Substitutions in a minibinder against a CHRD domain-containing protein

The target is a CHRD domain-containing protein from Sandaracinus amylolyticus.

Target sequence: MIGLAVVGCGDDDEDAAFTSMLSLTTVEEVPVCPAAGADAMGSGDVLIDADGTSIRVMNLFYSGLSGPATAGHIHFGDRGEAGPVILPFADVTSPIDETFTAADYPASPPEGAPADFTAFVDAVRRGETYVNIHTEACAPGEIRAQIE

Starting binder sequence: NDYELVIPRVKNDFSDDDLEIIRKIADEIIEELKKDPTKQPTKSGTLNGKKVTAVGPLIEFEGETRLRAMAIIKDEDGKIVGVIAEARHITLN

Computed backbone of the complex, before any changes:
Amino acid sequence: MIGLAVVGCGDDDEDAAFTSMLSLTTVEEVPVCPAAGADAMGSGDVLIDADGTSIRVMNLFYSGLSGPATAGHIHFGDRGEAGPVILPFADVTSPIDETFTAADYPASPPEGAPADFTAFVDAVRRGETYVNIHTEACAPGEIRAQIE
Amino acid sequence: NDYELVIPRVKNDFSDDDLEIIRKIADEIIEELKKDPTKQPTKSGTLNGKKVTAVGPLIEFEGETRLRAMAIIKDEDGKIVGVIAEARHITLN
Repeated sequence: MIGLAVVGCGDDDEDAAFTSMLSLTTVEEVPVCPAAGADAMGSGDVLIDADGTSIRVMNLFYSGLSGPATAGHIHFGDRGEAGPVILPFADVTSPIDETFTAADYPASPPEGAPADFTAFVDAVRRGETYVNIHTEACAPGEIRAQIE
Repeated sequence: NDYELVIPRVKNDFSDDDLEIIRKIADEIIEELKKDPTKQPTKSGTLNGKKVTAVGPLIEFEGETRLRAMAIIKDEDGKIVGVIAEARHITLN
């Protein structure tokens, strides 16, 4: 028997790169916006590098909104919950491509939110965050997708 | 244009009629993208009382150009009964 068979200790402890494909719909919003466009939708990708040092939202496009997009964010919250804004997009012009690092994390995070960017990355990997797009008619949000 | 456009992969949860509508709409989207690859075409279709609305721009992902297709499927009452979001590889040669 070879005692070197126990060299797997690094395999399971490394973070993997994370990829999520977003399907933003009106019915995922909390609350559902009564004024939302009938066919409002969007899609995009969320990527986290293996070291967990950046979150990138890319190729995020939308169609059929009730009006121009006014804001977009990553929120902290489970599916079916309205949660606080954590990471605002700087430019909501479609397609959206935004990269966040620890420098972008709020200095005073909302109560109950992850304390820092590293903990927030873990929350993203656990499906505890979502992306949404806001409009004037849908100030709480028009379309939403959980990051998972 | 060196793009090869890819039709979204079909999931088991959709009927053959749903797939037929989606394929017809995807063909219309592809025709617009052949004329102008920078567009974000949106197309709708109806079959057997269901309404399908789809959007399908070209995107760049992992160094490849892909067709990103997303569609909402509504029943006769206007209720969303299906969502498809697929990104298919386009091989550039």

All structures and binding effects described here come from computation, and none has been measured experimentally.

1. With glutamate in place of the binder's loop residue Ile80, predicted affinity falls sharply. The isoleucine only grazes the target's Thr26 and Val27, whereas glutamate rests against Thr25 and Val27. Closer contact may not pay for putting a charge beside these uncharged side chains. The starting design remains the parent.

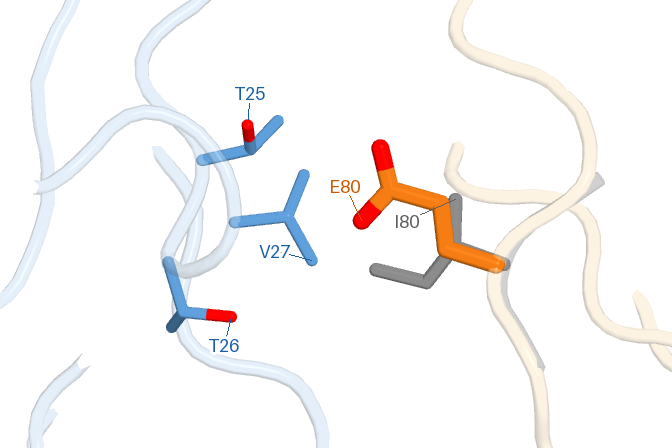
Glutamate in place of Ile80 near the target's Thr25, Thr26 and Val27, with the old side chain gray, the new one orange and target residues blue. Here and below, any dashes link polar atoms that lie close in one sampled model; only those that persist from model to model count as bonds in the text.

2. Isoleucine in place of Leu47, phenylalanine in place of Met70 and isoleucine in place of Gly82 together make a poorer predicted binder. Position 47 makes no lasting contact, and Ile82 just brushes the target's Ser23. On the binder's fourth strand, Phe70 keeps the target's Met41 and Ser43 but trades Ser23 and Gly42 for Phe61. The binder's Thr53 and Arg68 also lose some packing. No single substitution can be blamed, and none is kept.

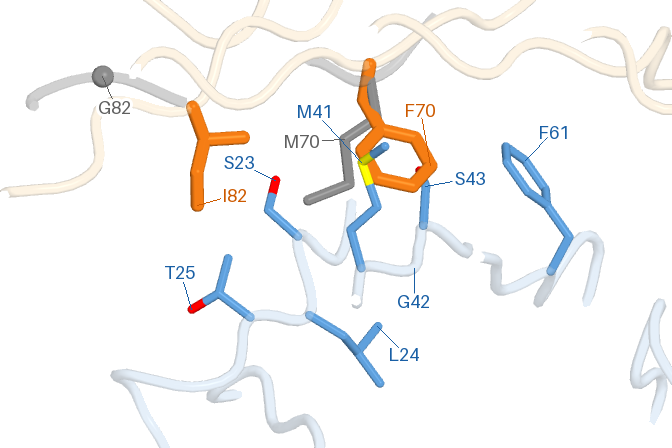
Phenylalanine in place of Met70 and isoleucine in place of Gly82, with the target's Ser23, Met41, Ser43 and Phe61.

3. Isoleucine in place of the binder's Leu47, this time alone, leaves predicted affinity about the same. Neither side chain on this second strand holds a contact with the target, so the previous loss more likely involves position 70 or 82. The parent stays.

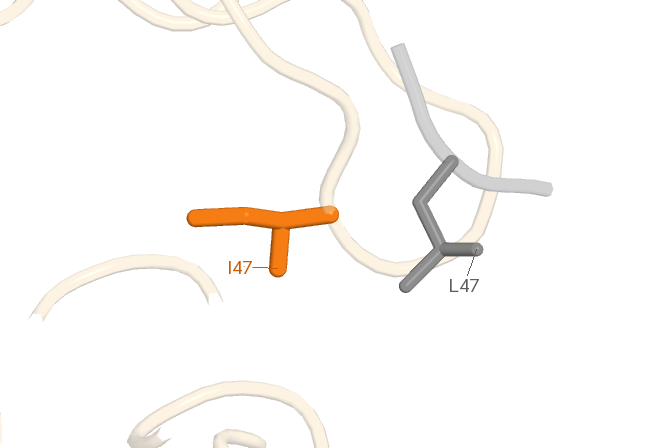
Isoleucine in place of the binder's Leu47, with no target residue near enough to show.

4. This mutant has arginine in place of Pro57 and phenylalanine in place of Met70, and it is a better predicted binder. On the third strand, Arg57 retains proline's contact with the target's Phe61 and reaches on to Pro95. Phe70 covers the same target residues as methionine (Ser23, Met41, Gly42 and Ser43) and adds Thr25, which the binder's Val83 lets go. A flat ring plausibly suits the exposed surface around a glycine, though the credit cannot be divided. This mutant becomes the parent.

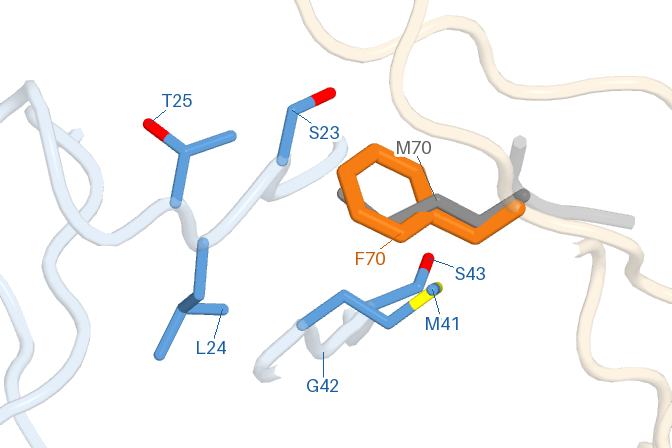
Phenylalanine in place of Met70, with the target's Ser23, Thr25, Met41, Gly42 and Ser43.

5. Valine in place of Ile84 brings no appreciable predicted change. The shorter side chain, on the fifth strand, gives up its contact with the target's Met21, which therefore seems dispensable. The parent keeps isoleucine.

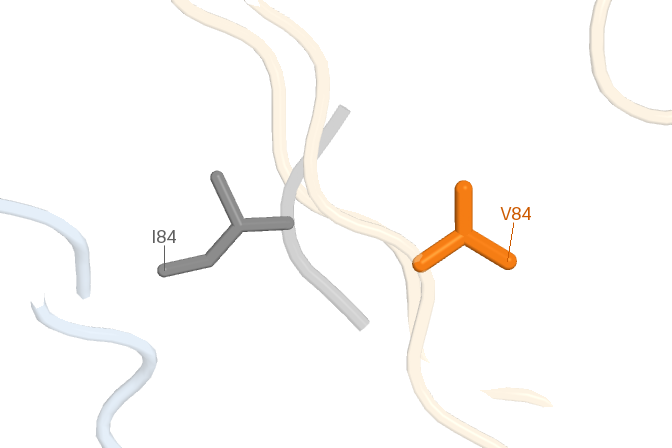
Valine in place of Ile84, with no target residue in range.

6. Putting leucine in place of Ala71 gives a predicted gain. Neither residue touches the target consistently, so the contacts offer no explanation. The larger side chain might steady the fourth strand by packing within the binder. Leu71 is carried forward.

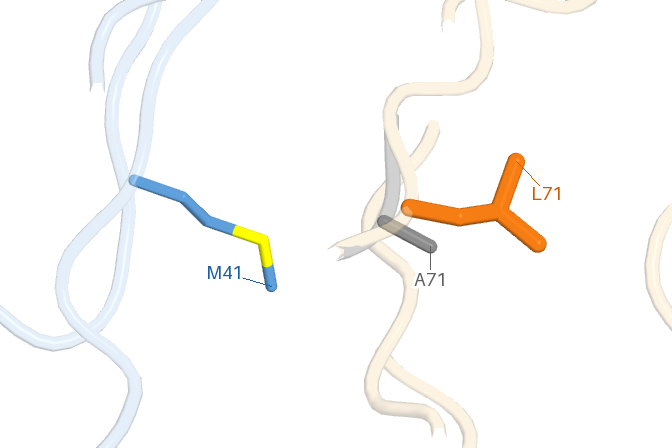
Leucine in place of Ala71, with the target's Met41.

7. With threonine in place of Arg68, the mutant is expected to be a much weaker binder. From the fourth strand, the arginine lies against the target's Met21 and Phe61, hydrogen bonds to Ser43 and forms a salt bridge with Asp45. Threonine has neither the reach nor the charge for that, which probably explains why no reliable complex is predicted. Arg68 stays.

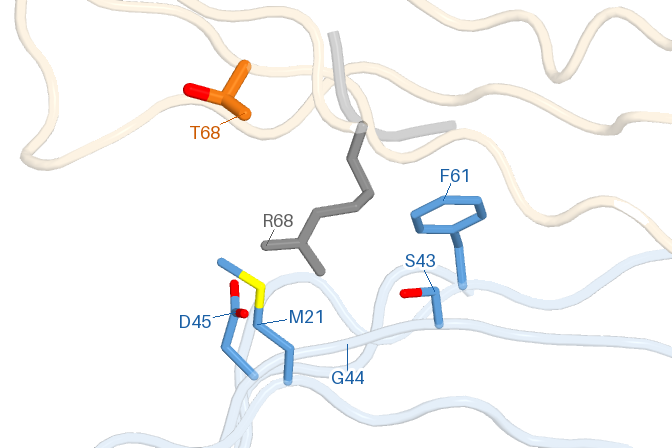
Threonine in place of Arg68, with the target's Met21, Ser43, Asp45 and Phe61.

8. Tryptophan in place of Arg9, combined with aspartate in place of Ile80, produces a large predicted loss. In the parent, the loop residue Arg9 lies against the target's Met21 and hydrogen bonds to its backbone, while Ile80 meets Thr25. The mutant cannot be placed on the target with confidence and is dropped. Either substitution could be responsible, although an acid at position 80 also fared badly in the first mutant.

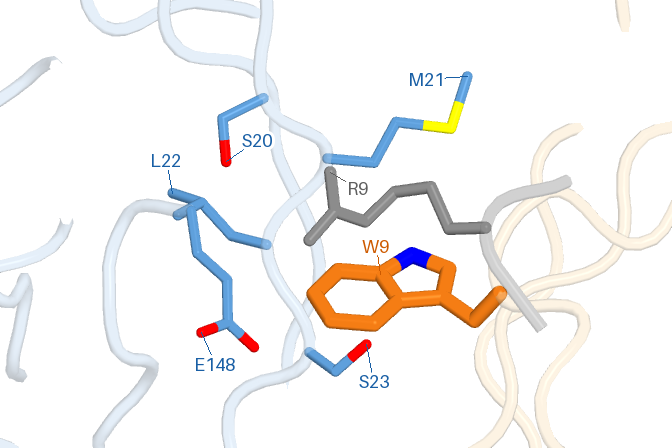
Tryptophan in place of Arg9, with target residues Ser20 through Ser23 and Glu148.

9. Leucine in place of Arg57 makes a poorer predicted binder. It still meets the target's Phe61 but falls short of Pro95. The binder's Gln40 also loses its hydrogen bond to the backbone of the target's Tyr62, and Arg68 comes off the target's Phe61. Arginine's length appears useful here, and it stays.

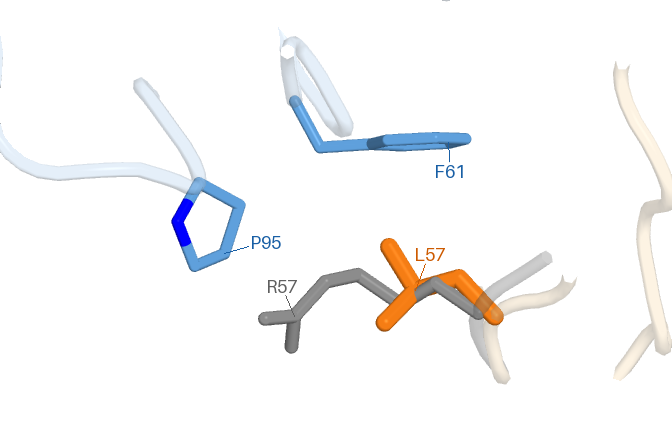
Leucine in place of Arg57, with the target's Phe61 and Pro95.

10. Given valine in place of Ile59 and valine in place of Lys74, predicted affinity falls steeply. The parent's Ile59, on the third strand, touches the target's Asn59. Its Lys74, in a loop, forms a salt bridge with the target's Asp39 and a hydrogen bond to the backbone of Ala38. Valine's side chain can make neither bond, making position 74 a reasonable but untested suspect. No dependable binding arrangement emerges, and the parent stands.

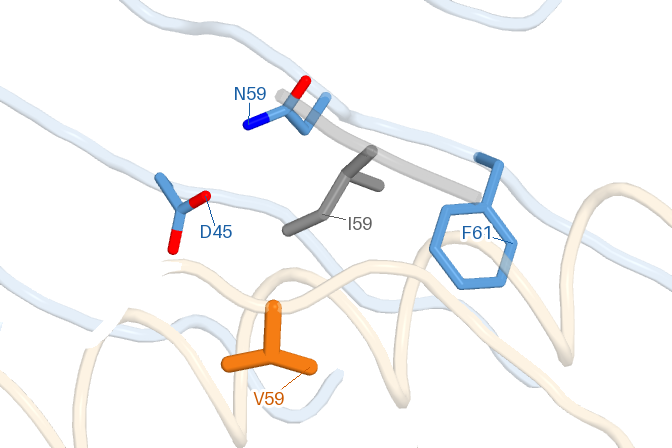
Valine in place of Ile59, with the target's Asp45, Asn59 and Phe61.

11. A mutant with leucine in place of Arg57, glutamine in place of Arg68 and histidine in place of Phe70 is expected to be a far weaker binder. Its position on the target is uncertain. Leu57 is already unfavorable alone, glutamine cannot form a salt bridge with the target's Asp45, and histidine offers a smaller, more polar ring to Met41, Gly42 and Ser43. Any of these may contribute, and none is retained.

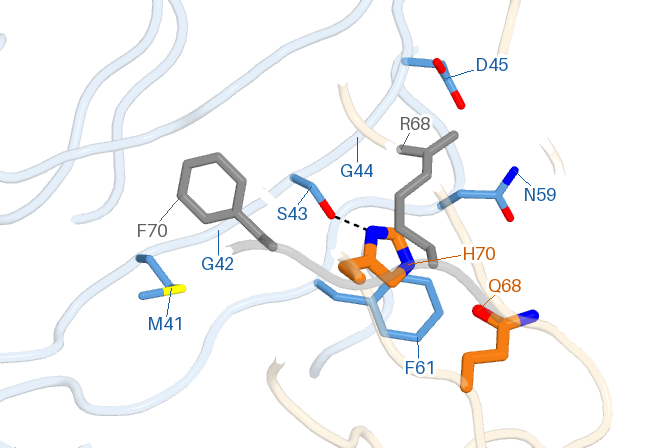
Histidine in place of Phe70 and glutamine in place of Arg68, with target residues Met41 through Asp45 and Phe61.

12. Isoleucine in place of Arg9 results in a predicted loss. Both the packing against the target's Met21 and the hydrogen bond to its backbone disappear, and the binder's Pro8 and Ile84 leave Met21 too. A long side chain that donates hydrogen bonds seems to hold this loop against the target, so Arg9 remains.

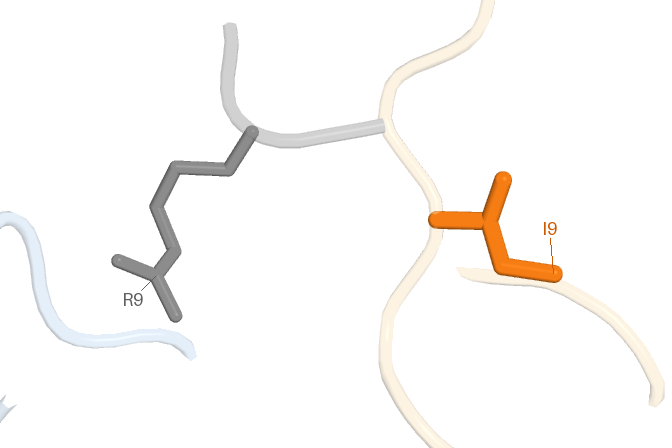
Isoleucine in place of Arg9, with no target residue close enough to appear.

13. With aspartate in place of Asn1, isoleucine in place of Leu47 and asparagine in place of Lys79, predicted affinity rises. Positions 1 and 47 stay clear of the target. Unlike the lysine, Asn79 settles against the target's Val27, and neighboring Ile80 gains a contact with Met41. That loop is a plausible source of the gain, especially as Ile47 was neutral earlier, but Asp1 cannot be excluded. All three pass into the new parent.

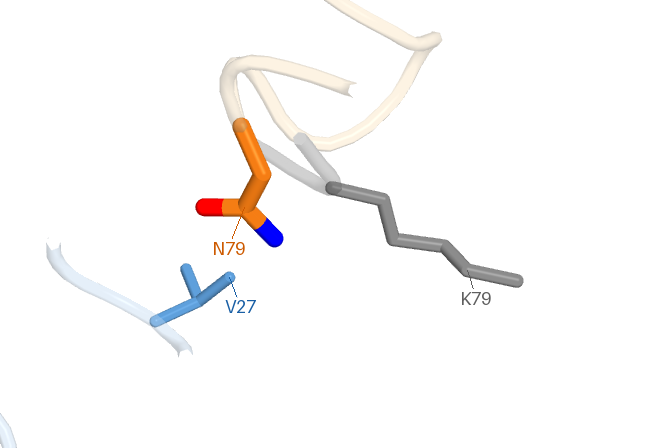
Asparagine in place of Lys79, with the target's Val27.

14. Isoleucine in place of Val55 makes a much poorer predicted binder. On the third strand, valine touches only the target's Ser63, while isoleucine also reaches Met41 and Phe61. The binder shifts, bringing its Lys51 and Thr53 to the target's Asp39 but pulling Phe70 off the target's Phe61 and Tyr62. One extra carbon apparently disturbs the fit more than the new contacts can repay. Val55 stays.

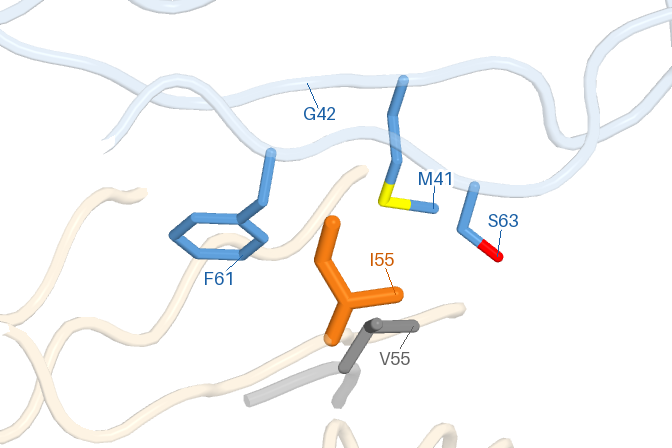
Isoleucine in place of Val55, with the target's Met41, Phe61 and Ser63.

15. The mutant carrying serine in place of Arg57 and leucine in place of Phe70 is expected to be a weaker binder. Ser57 misses the target's Pro95, and Leu70 picks up Ser23 but loses the aromatic pair Phe61 and Tyr62. Despite a few new contacts elsewhere, the binder's Gln40 releases that same pair and Lys74 loses its salt bridge. Both smaller side chains may contribute, and the parent is unchanged.

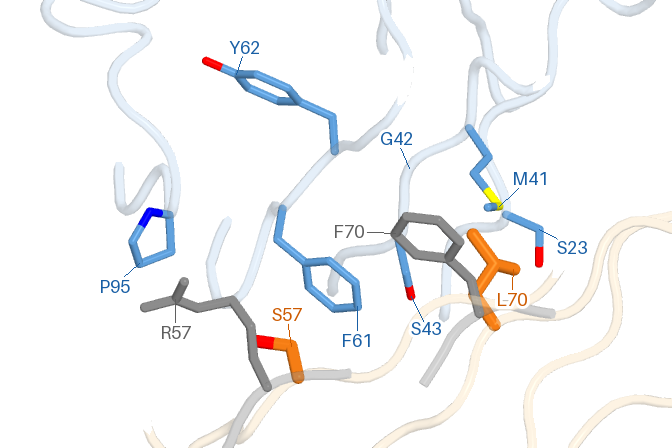
Leucine in place of Phe70 and serine in place of Arg57, with the target's Ser23, Met41, Phe61, Tyr62 and Pro95.

16. With leucine in place of Arg88, the predicted loss is large. Neither residue at this fifth-strand position has a stable target contact, so the cause is unclear. The binder nevertheless moves: Thr53 and Val55 gain contacts, while Pro8 leaves the target's Met21 and Phe70 leaves the target's Phe61 and Tyr62. An indirect effect on shape or charge is possible. Arg88 is kept.

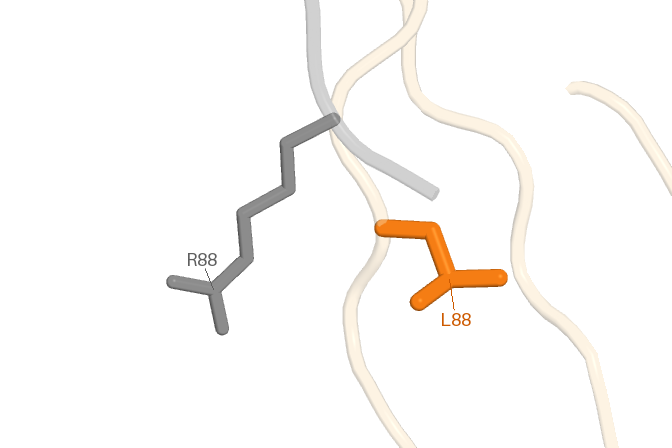
Leucine in place of Arg88, with no target residue nearby to draw.

17. Aspartate in place of Glu60, together with proline in place of Leu71, makes predicted affinity fall a long way. No trustworthy complex results. Glu60, on the third strand, bonds to the target's Asn59 through its backbone, which aspartate could in principle also do. Leu71 only skims the target's Met41, but proline lacks the backbone NH needed for strand pairing and may distort the sheet. The two effects are not separated, and the parent stays.

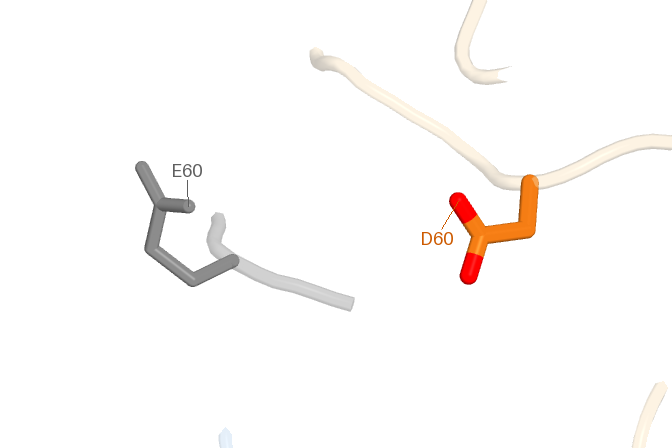
Aspartate in place of Glu60, with no target residue within drawing distance.

The best design overall is mutant 13, which carries Asp1, Ile47, Arg57, Phe70, Leu71 and Asn79. It is a far better predicted binder than the starting design, and its interface is modelled with confidence.

Final binder sequence: DDYELVIPRVKNDFSDDDLEIIRKIADEIIEELKKDPTKQPTKSGTINGKKVTAVGRLIEFEGETRLRAFLIIKDEDGNIVGVIAEARHITLN

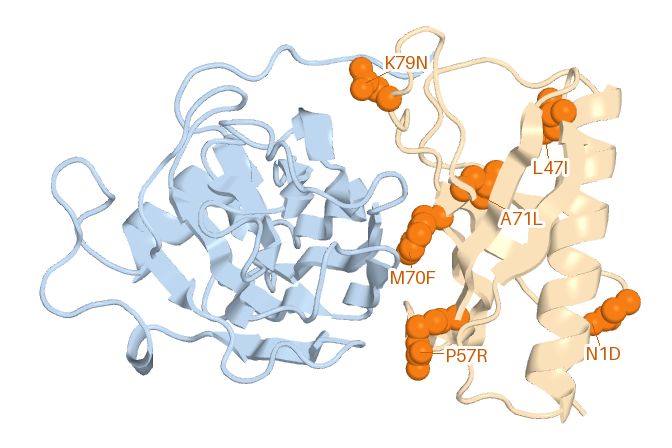
The final complex, with the target pale blue, the binder pale orange and side chains that differ from the start as orange spheres.

The predictions favor a binder that covers the target's strand surface around Met21, Met41 to Asp45 and Phe61. The best-supported choices are three arginines: Arg68 to pair with the target's Asp45 and bond to Ser43, Arg57 to span Phe61 and Pro95, and Arg9 to lie along Met21. With less direct evidence, they favor an aromatic ring at binder position 70 over the target's Gly42, lysine at 74 beside Asp39, and uncharged residues at 79 and 80 near Val27 and Met41. The binder's Gln40 and the backbone of Glu60 add hydrogen bonds to the target's Tyr62 and Asn59.

The predictions argue against shortening those arginines, putting an acid at position 80, enlarging Val55 and, probably, putting proline in the fourth strand. They also favor keeping Leu71 and Arg88, although both have little or no contact with the target.